# Antibody replacements against a cupin protein

The starting design is an antibody Fv that rests on the strands and adjoining loops of a cupin domain-containing protein from Oscillatoriaceae, possibly one domain of it.

Target: MINESRINEIKNTWVKKGFKCEVSITPPGEYWSSDGHETDEVIIPLEGELELSLRGKTFRSTIGEEIVIPAGEPHTFKSVGKVASRVYWLYGYEHE

Starting design: VH: QVQLQESGPGLVKPSETLSLTCTVSGYSITSESRWNWIRQPFGKGLEWMGYIDGLGETNFNPSLKNRVTISRDTSKNQFSLKLSSVTAADTAVYYCARISPPPERGYWGQGTTVTVSS VL: DIQMTQSPSSLSASVGDRVTITCRASQDISKFLNWYQQKPGKAPKLLIYYADILLSGVPSRFSGSGSGTDYTFTISSLQPEDIATYFCQQWLSGLLTFGGGTKLEIK

Modelled complex:
């Protein structure tokens, strides 16, 4: 069972560091890819299923999991479930 | 803070290749975004042409029958459109746009008019 | 390919009127629909995300609703500055499609 208090604690930790937080909604079957960012980026899955490729591994996300994408790290994530994927998307100041 | 600006010739002859460049400032084109080209013939609706994403992967409107190429130059933070074998039907305002999930919702260039004429 | 049918194509209304524009998708798009405003000579501006989420800074007189294939955009009390063309746009698939637009004029 995913603890909403734990999710909020993770979110607030990064927001306190100056990261912005937004909810991102991704349609089933859609994907995003990146060569990496100049700052760390964090994904906290809230609903749906994500398949992530990071550091040579591909895996499914868990609701409430803190997924840290280190600065400079190439990655791909894909919404693979039947419903839209919702995440907290936490990103640094330089990303605006 | 994020800004997109189209540049390129305003007049292109039929059968030639239309070539445009979008210069992006305030954000890296290699981040999680889709960098789109969208056009609008005068007095008509918007037509999505395609995108290039943060890894350089592309997706194109199949109605353009492989006439479209989108590429990027990461060192200049630019992405570009080529549309081959143009006709008068390709006369339009051309926009570059970041249309993607947060944080990059809805940044558009001002548009550039391209006229295809002899 | 998902086709968007937008109506009406043009609309004339008075200041203070309630304005309604509709879009119908050729298949269920599960609220993956945006509404844009385009002023003459300008690029489109996103007003409404995911059928009904109003973007920051967009006046509260604008709203969206709908699900499945049928979506509605509403201006509760038309203002003079709302003269524009309005477009819906689906984003369920990788192929984006726009409605034909509704040109809104003020009497």

The heavy chain covers target Trp32, His37 and Trp89, while the light chain lies along target Ile25 to Pro28. Numbering is sequential along each chain, and residues not labelled heavy-chain or light-chain belong to the target.

Every structure and binding outcome here is computed, not measured. Each trial is compared with the template, the best design so far.

## Trial 1: heavy-chain Tyr51 to Met

Problem: Heavy-chain Tyr51, in CDR-H2, grazes Tyr31. What happens with Met?

Solution: Predicted affinity holds level, and the template stays. Met makes no lasting contact, suggesting that the ring contributes little.

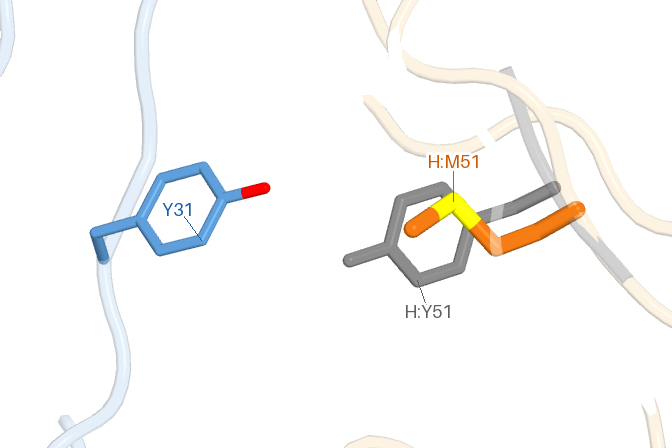
Heavy-chain Tyr51 to Met near Tyr31, with the old side chain gray, the new one orange and the target blue. Throughout, dashed lines are the polar contacts of just the one model drawn; the text goes by what most predictions agree on, which may be fewer bonds.

## Trial 2: light-chain Tyr49 to Arg

Problem: Light-chain Tyr49, a framework residue, brushes Ile25. How does Arg compare?

Solution: The prediction hardly moves, leaving the template in place. Arg hydrogen-bonds to the Val23 backbone, without evident benefit.

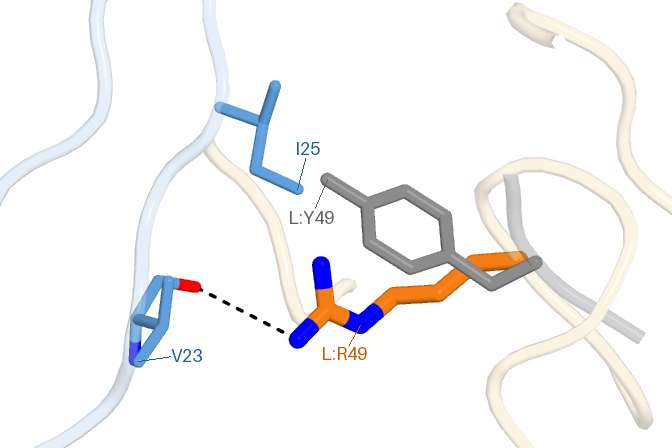
Light-chain Tyr49 to Arg, with Val23 and Ile25.

## Trial 3: heavy-chain Arg34 to Pro

Problem: Heavy-chain Arg34, in CDR-H1, forms a salt bridge with Glu30, hydrogen-bonds to the Tyr31 backbone and lies against Trp32. What does Pro do?

Solution: It brings a predicted loss and is dropped. No reliable pose emerges, plausibly because Pro lacks the charge and reach for those contacts.

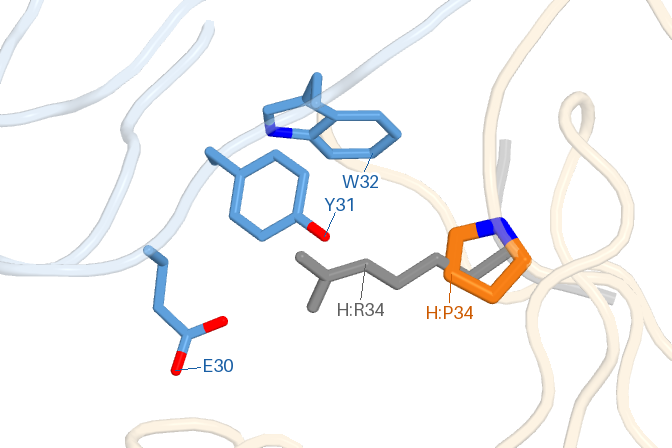
Heavy-chain Arg34 to Pro, with Glu30, Tyr31 and Trp32.

## Trial 4: heavy-chain Ser33 to Lys, Gly54 to Ser, Pro101 to Gly; light-chain Phe32 to Met

Problem: Heavy-chain Ser33 skims Trp32, heavy-chain Gly54 skims Ser33 to Asp35, and heavy-chain Pro101 rests on Trp32. Light-chain Phe32 covers Ile25 to Pro28 and Ala84. How do the four replacements fare together?

Solution: Predicted affinity falls sharply, and none is kept. The pose is uncertain, and no single replacement can be blamed.

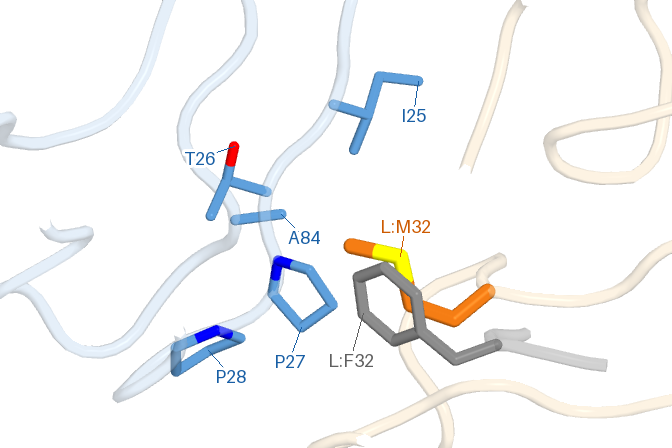
Light-chain Phe32 to Met, with Ile25, Pro27 and Ala84.

## Trial 5: light-chain Phe32 to Glu

Problem: Light-chain Phe32, in CDR-L1, sits on that largely nonpolar patch around Pro27. What follows from Glu?

Solution: A large predicted loss leaves the template unchanged. The model finds no dependable pose. A carboxylate probably suits this surface poorly, especially with Glu30 nearby.

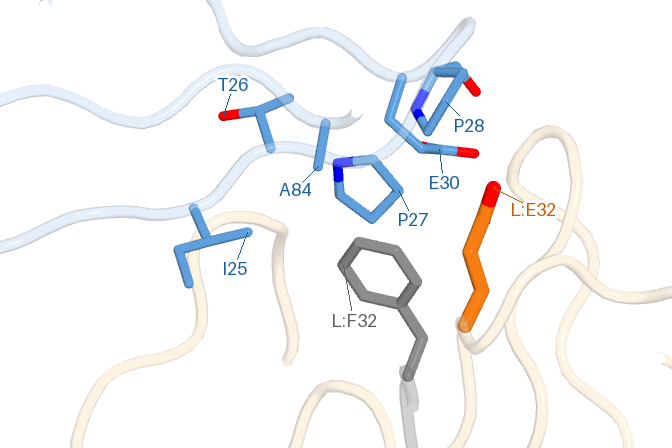
Light-chain Phe32 to Glu, with Pro27, Glu30 and Ala84.

## Trial 6: heavy-chain Arg34 to Tyr

Problem: Heavy-chain Arg34 engages Glu30, Tyr31 and Trp32. How does Tyr perform there?

Solution: Predicted affinity falls steeply, so Arg stays. No pose is trustworthy. Tyr offers bulk and a hydroxyl but no positive charge, which points to the salt bridge as important.

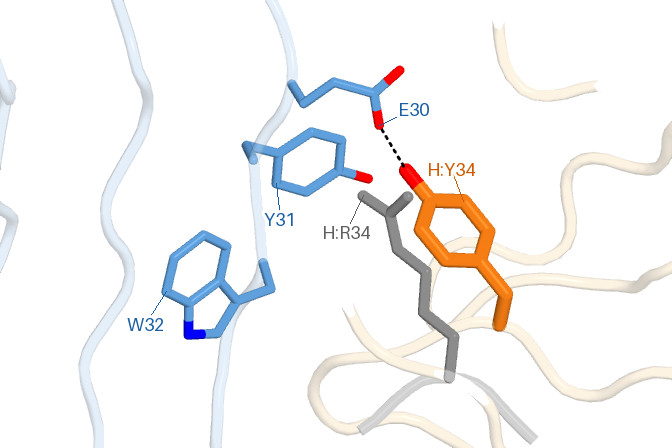
Heavy-chain Arg34 to Tyr, with Glu30, Tyr31 and Trp32.

## Trial 7: light-chain Phe32 to Asp

Problem: Light-chain Phe32 spans Ile25 to Pro28 and Ala84. What about the shorter acid, Asp?

Solution: The result is a predicted loss, and Phe remains. Asp packs only against Pro27 and sits near the like-charged Glu30, while light-chain Trp91 loses Pro27. Lost packing and repulsion could explain both acids, though not why Glu fares worse.

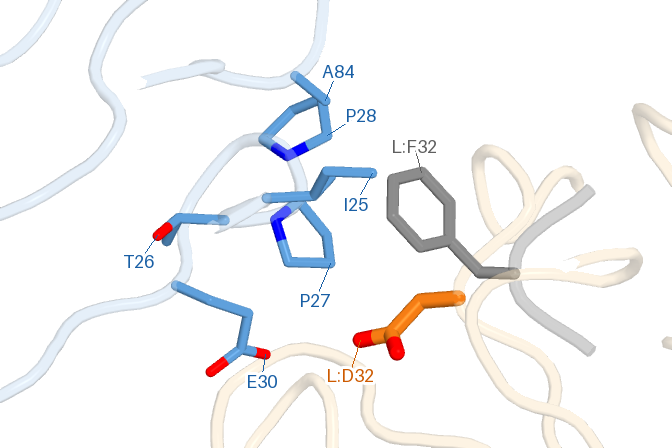
Light-chain Phe32 to Asp, with Pro27, Glu30 and Ala84.

## Trial 8: heavy-chain Arg34 to Val

Problem: Heavy-chain Arg34 reaches Glu30 while leaning on Trp32. What does the small, branched Val do?

Solution: Val is set aside after a large predicted loss. Again the pose is unresolved. Pro, Tyr and Val differ in shape but are all uncharged, so this position likely needs a long, positive side chain.

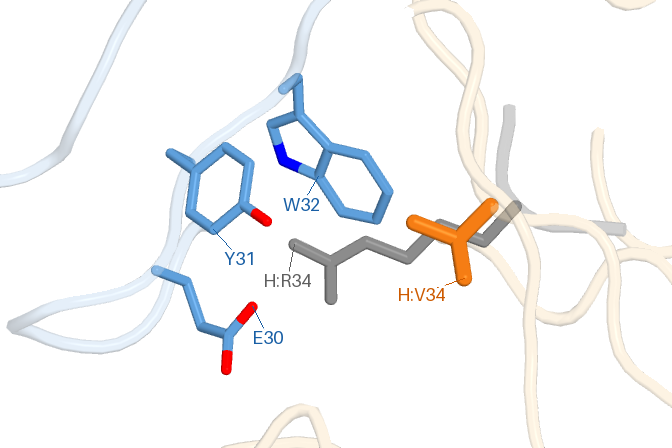
Heavy-chain Arg34 to Val, laid onto the template's pose, with Glu30, Tyr31 and Trp32.

## Trial 9: heavy-chain Pro102 to His

Problem: Heavy-chain Pro102, in CDR-H3, rests against Glu22. What changes with His?

Solution: Predicted affinity rises greatly, and this becomes the template. His hydrogen-bonds to Glu22, Glu41 and Trp89, and packs against Glu22 and Trp89. Heavy-chain Arg105 gains a salt bridge with Glu41 and contact with Tyr91, and the heavy-chain Glu104 backbone bonds to Glu22. The benefit may come from the whole loop settling onto this acidic and aromatic patch.

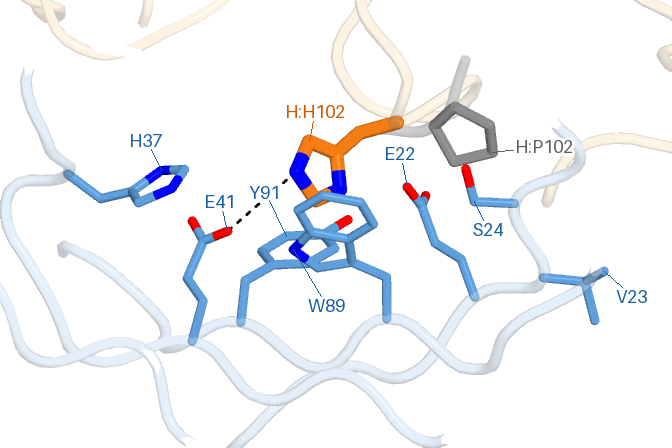
Heavy-chain Pro102 to His, with Glu22, Glu41 and Trp89.

## Trial 10: heavy-chain Gly54 to Ser

Problem: In the new template, heavy-chain Gly54 just reaches Asp35. What does Ser do on its own?

Solution: A predicted gain carries Ser into the template. It hydrogen-bonds to the target's Ser33 backbone, probably steadying CDR-H2 with a side chain Gly lacks. Heavy-chain Arg105 also picks up a salt bridge with Glu22. Evidently, trial 4 says little about this replacement alone.

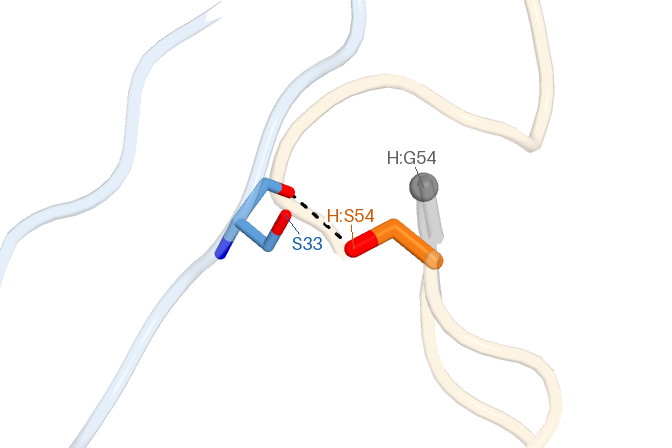
Heavy-chain Gly54 to Ser, with target Ser33.

## Trial 11: heavy-chain Pro103 to Asp

Problem: Heavy-chain Pro103 now makes only glancing contact with Glu22 and Val23. How does Asp fare?

Solution: Predicted affinity falls heavily, and Pro is retained. Asp packs against and hydrogen-bonds to His95, but the pose shifts and heavy-chain Arg34 loses Trp32. Pro may hold the loop's shape, or an acid may be unwelcome near Glu22.

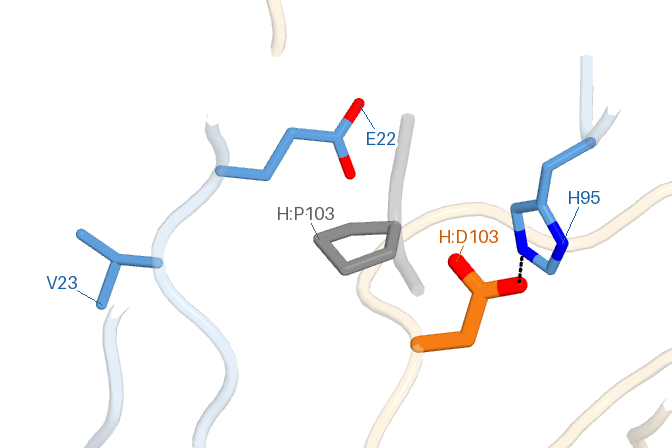
Heavy-chain Pro103 to Asp, with Glu22, Val23 and His95.

## Trial 12: heavy-chain Pro101 to Leu

Problem: Heavy-chain Pro101 lies against Trp32 and Phe77, its backbone hydrogen-bonded to Ser24. What difference does Leu make?

Solution: Essentially none is predicted, so the template stands. Leu keeps those contacts and adds Trp89, while heavy-chain Arg105 loses Glu22. The aromatic cluster seems to accept either nonpolar residue.

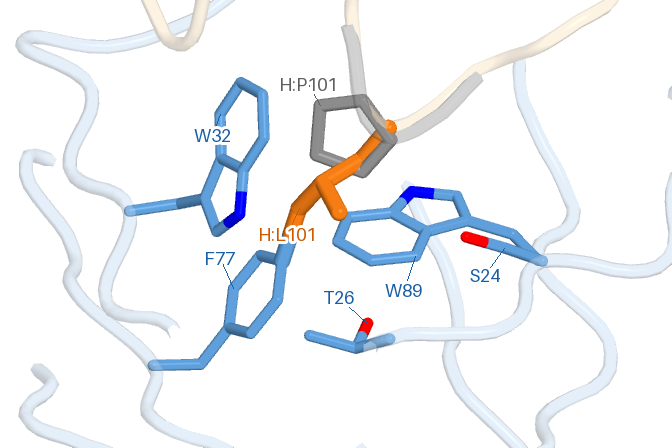
Heavy-chain Pro101 to Leu, with Ser24, Trp32, Phe77 and Trp89.

## Trial 13: heavy-chain Leu55 to Arg

Problem: Heavy-chain Leu55 leans on target Ser33. What comes of Arg?

Solution: Predicted affinity is about the same, and Leu stays. Arg touches Tyr31 as well as Ser33 but forms no salt bridge, suggesting a tolerant position.

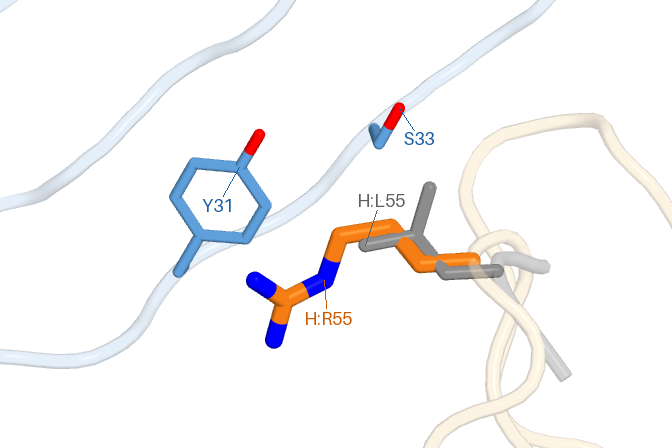
Heavy-chain Leu55 to Arg, with target Tyr31 and Ser33.

## Trial 14: heavy-chain Leu55 to Gly, Pro101 to Leu, His102 to Pro; light-chain Leu92 to Ala

Problem: Heavy-chain Leu55 contacts target Ser33, and heavy-chain Pro101 contacts Ser24, Trp32 and Phe77. Heavy-chain His102 now hydrogen-bonds to Glu22 and packs against it and Trp89. Light-chain Leu92 grazes Pro27. What does this combination do?

Solution: Predicted affinity rises, and all four enter the template. Heavy-chain Leu101 adds Trp89, and heavy-chain Pro102 packs against Glu22, Trp89 and Tyr91. Heavy-chain Gly55 and light-chain Ala92 make little or no contact, while light-chain Ile53 gains Ile25 and light-chain Ser56 bonds to Glu22.

Fuller coverage of the aromatic residues may be the reason, but no single replacement earns the credit. The His of trial 9 is dispensable in this setting.

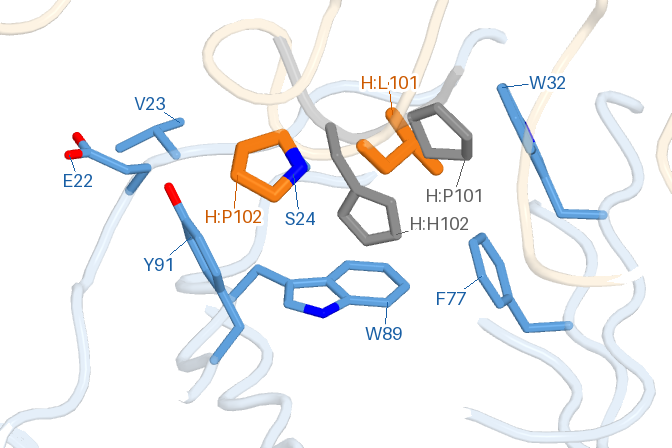
Heavy-chain Pro101 to Leu and His102 to Pro, with Glu22, Trp32, Phe77, Trp89 and Tyr91.

## Trial 15: heavy-chain Glu32 to Asn

Problem: Heavy-chain Glu32 packs against Trp32 and Trp89, and both packs against and hydrogen-bonds to Ser34, His37 and His75. It lies near the like-charged Glu41. What is the effect of Asn?

Solution: The predicted loss is large, and Glu stays. Asn bonds to His37, His75 and Glu41, but loses Ser34 and packs only against Trp89. The length and charge of Glu apparently outweigh any repulsion from Glu41.

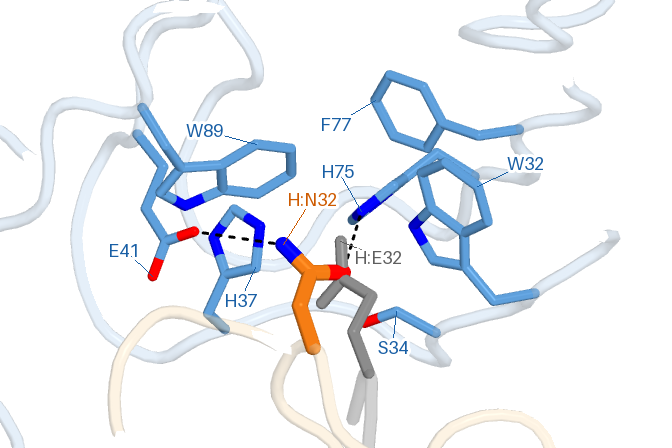
Heavy-chain Glu32 to Asn, with Ser34, His37, Glu41 and His75.

## What the target wants

The best design is the template from trial 14, with a confidently modelled interface and a large predicted gain over the start. It carries heavy-chain Gly54 to Ser, Leu55 to Gly and Pro101 to Leu, plus light-chain Leu92 to Ala.

Best design: VH: QVQLQESGPGLVKPSETLSLTCTVSGYSITSESRWNWIRQPFGKGLEWMGYIDSGGETNFNPSLKNRVTISRDTSKNQFSLKLSSVTAADTAVYYCARISLPPERGYWGQGTTVTVSS VL: DIQMTQSPSSLSASVGDRVTITCRASQDISKFLNWYQQKPGKAPKLLIYYADILLSGVPSRFSGSGSGTDYTFTISSLQPEDIATYFCQQWASGLLTFGGGTKLEIK

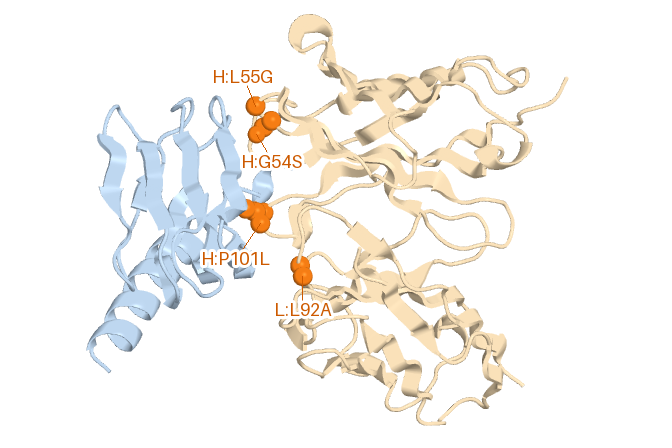
The whole final complex, with the target pale blue, the binder pale orange and side chains that differ from the start as orange spheres.

The predictions favor heavy-chain Glu32 between His37 and His75, heavy-chain Arg34 paired with Glu30, and the nonpolar ring of light-chain Phe32 over Pro27 and Ala84. A small hydrogen-bonding residue at heavy-chain 54 suits the target's Ser33 backbone.

They also favor a CDR-H3 that covers Trp32, Phe77, Trp89 and Tyr91, with Leu or Pro at heavy-chain 101, His or Pro at heavy-chain 102 depending on the surrounding sequence, and heavy-chain Arg105 reaching Glu41. Heavy-chain 51 and 55 and light-chain 49 appear more forgiving.

The predictions argue against acids at light-chain 32, uncharged residues at heavy-chain 34, Asp in place of heavy-chain Pro103, and shortening heavy-chain Glu32 to Asn.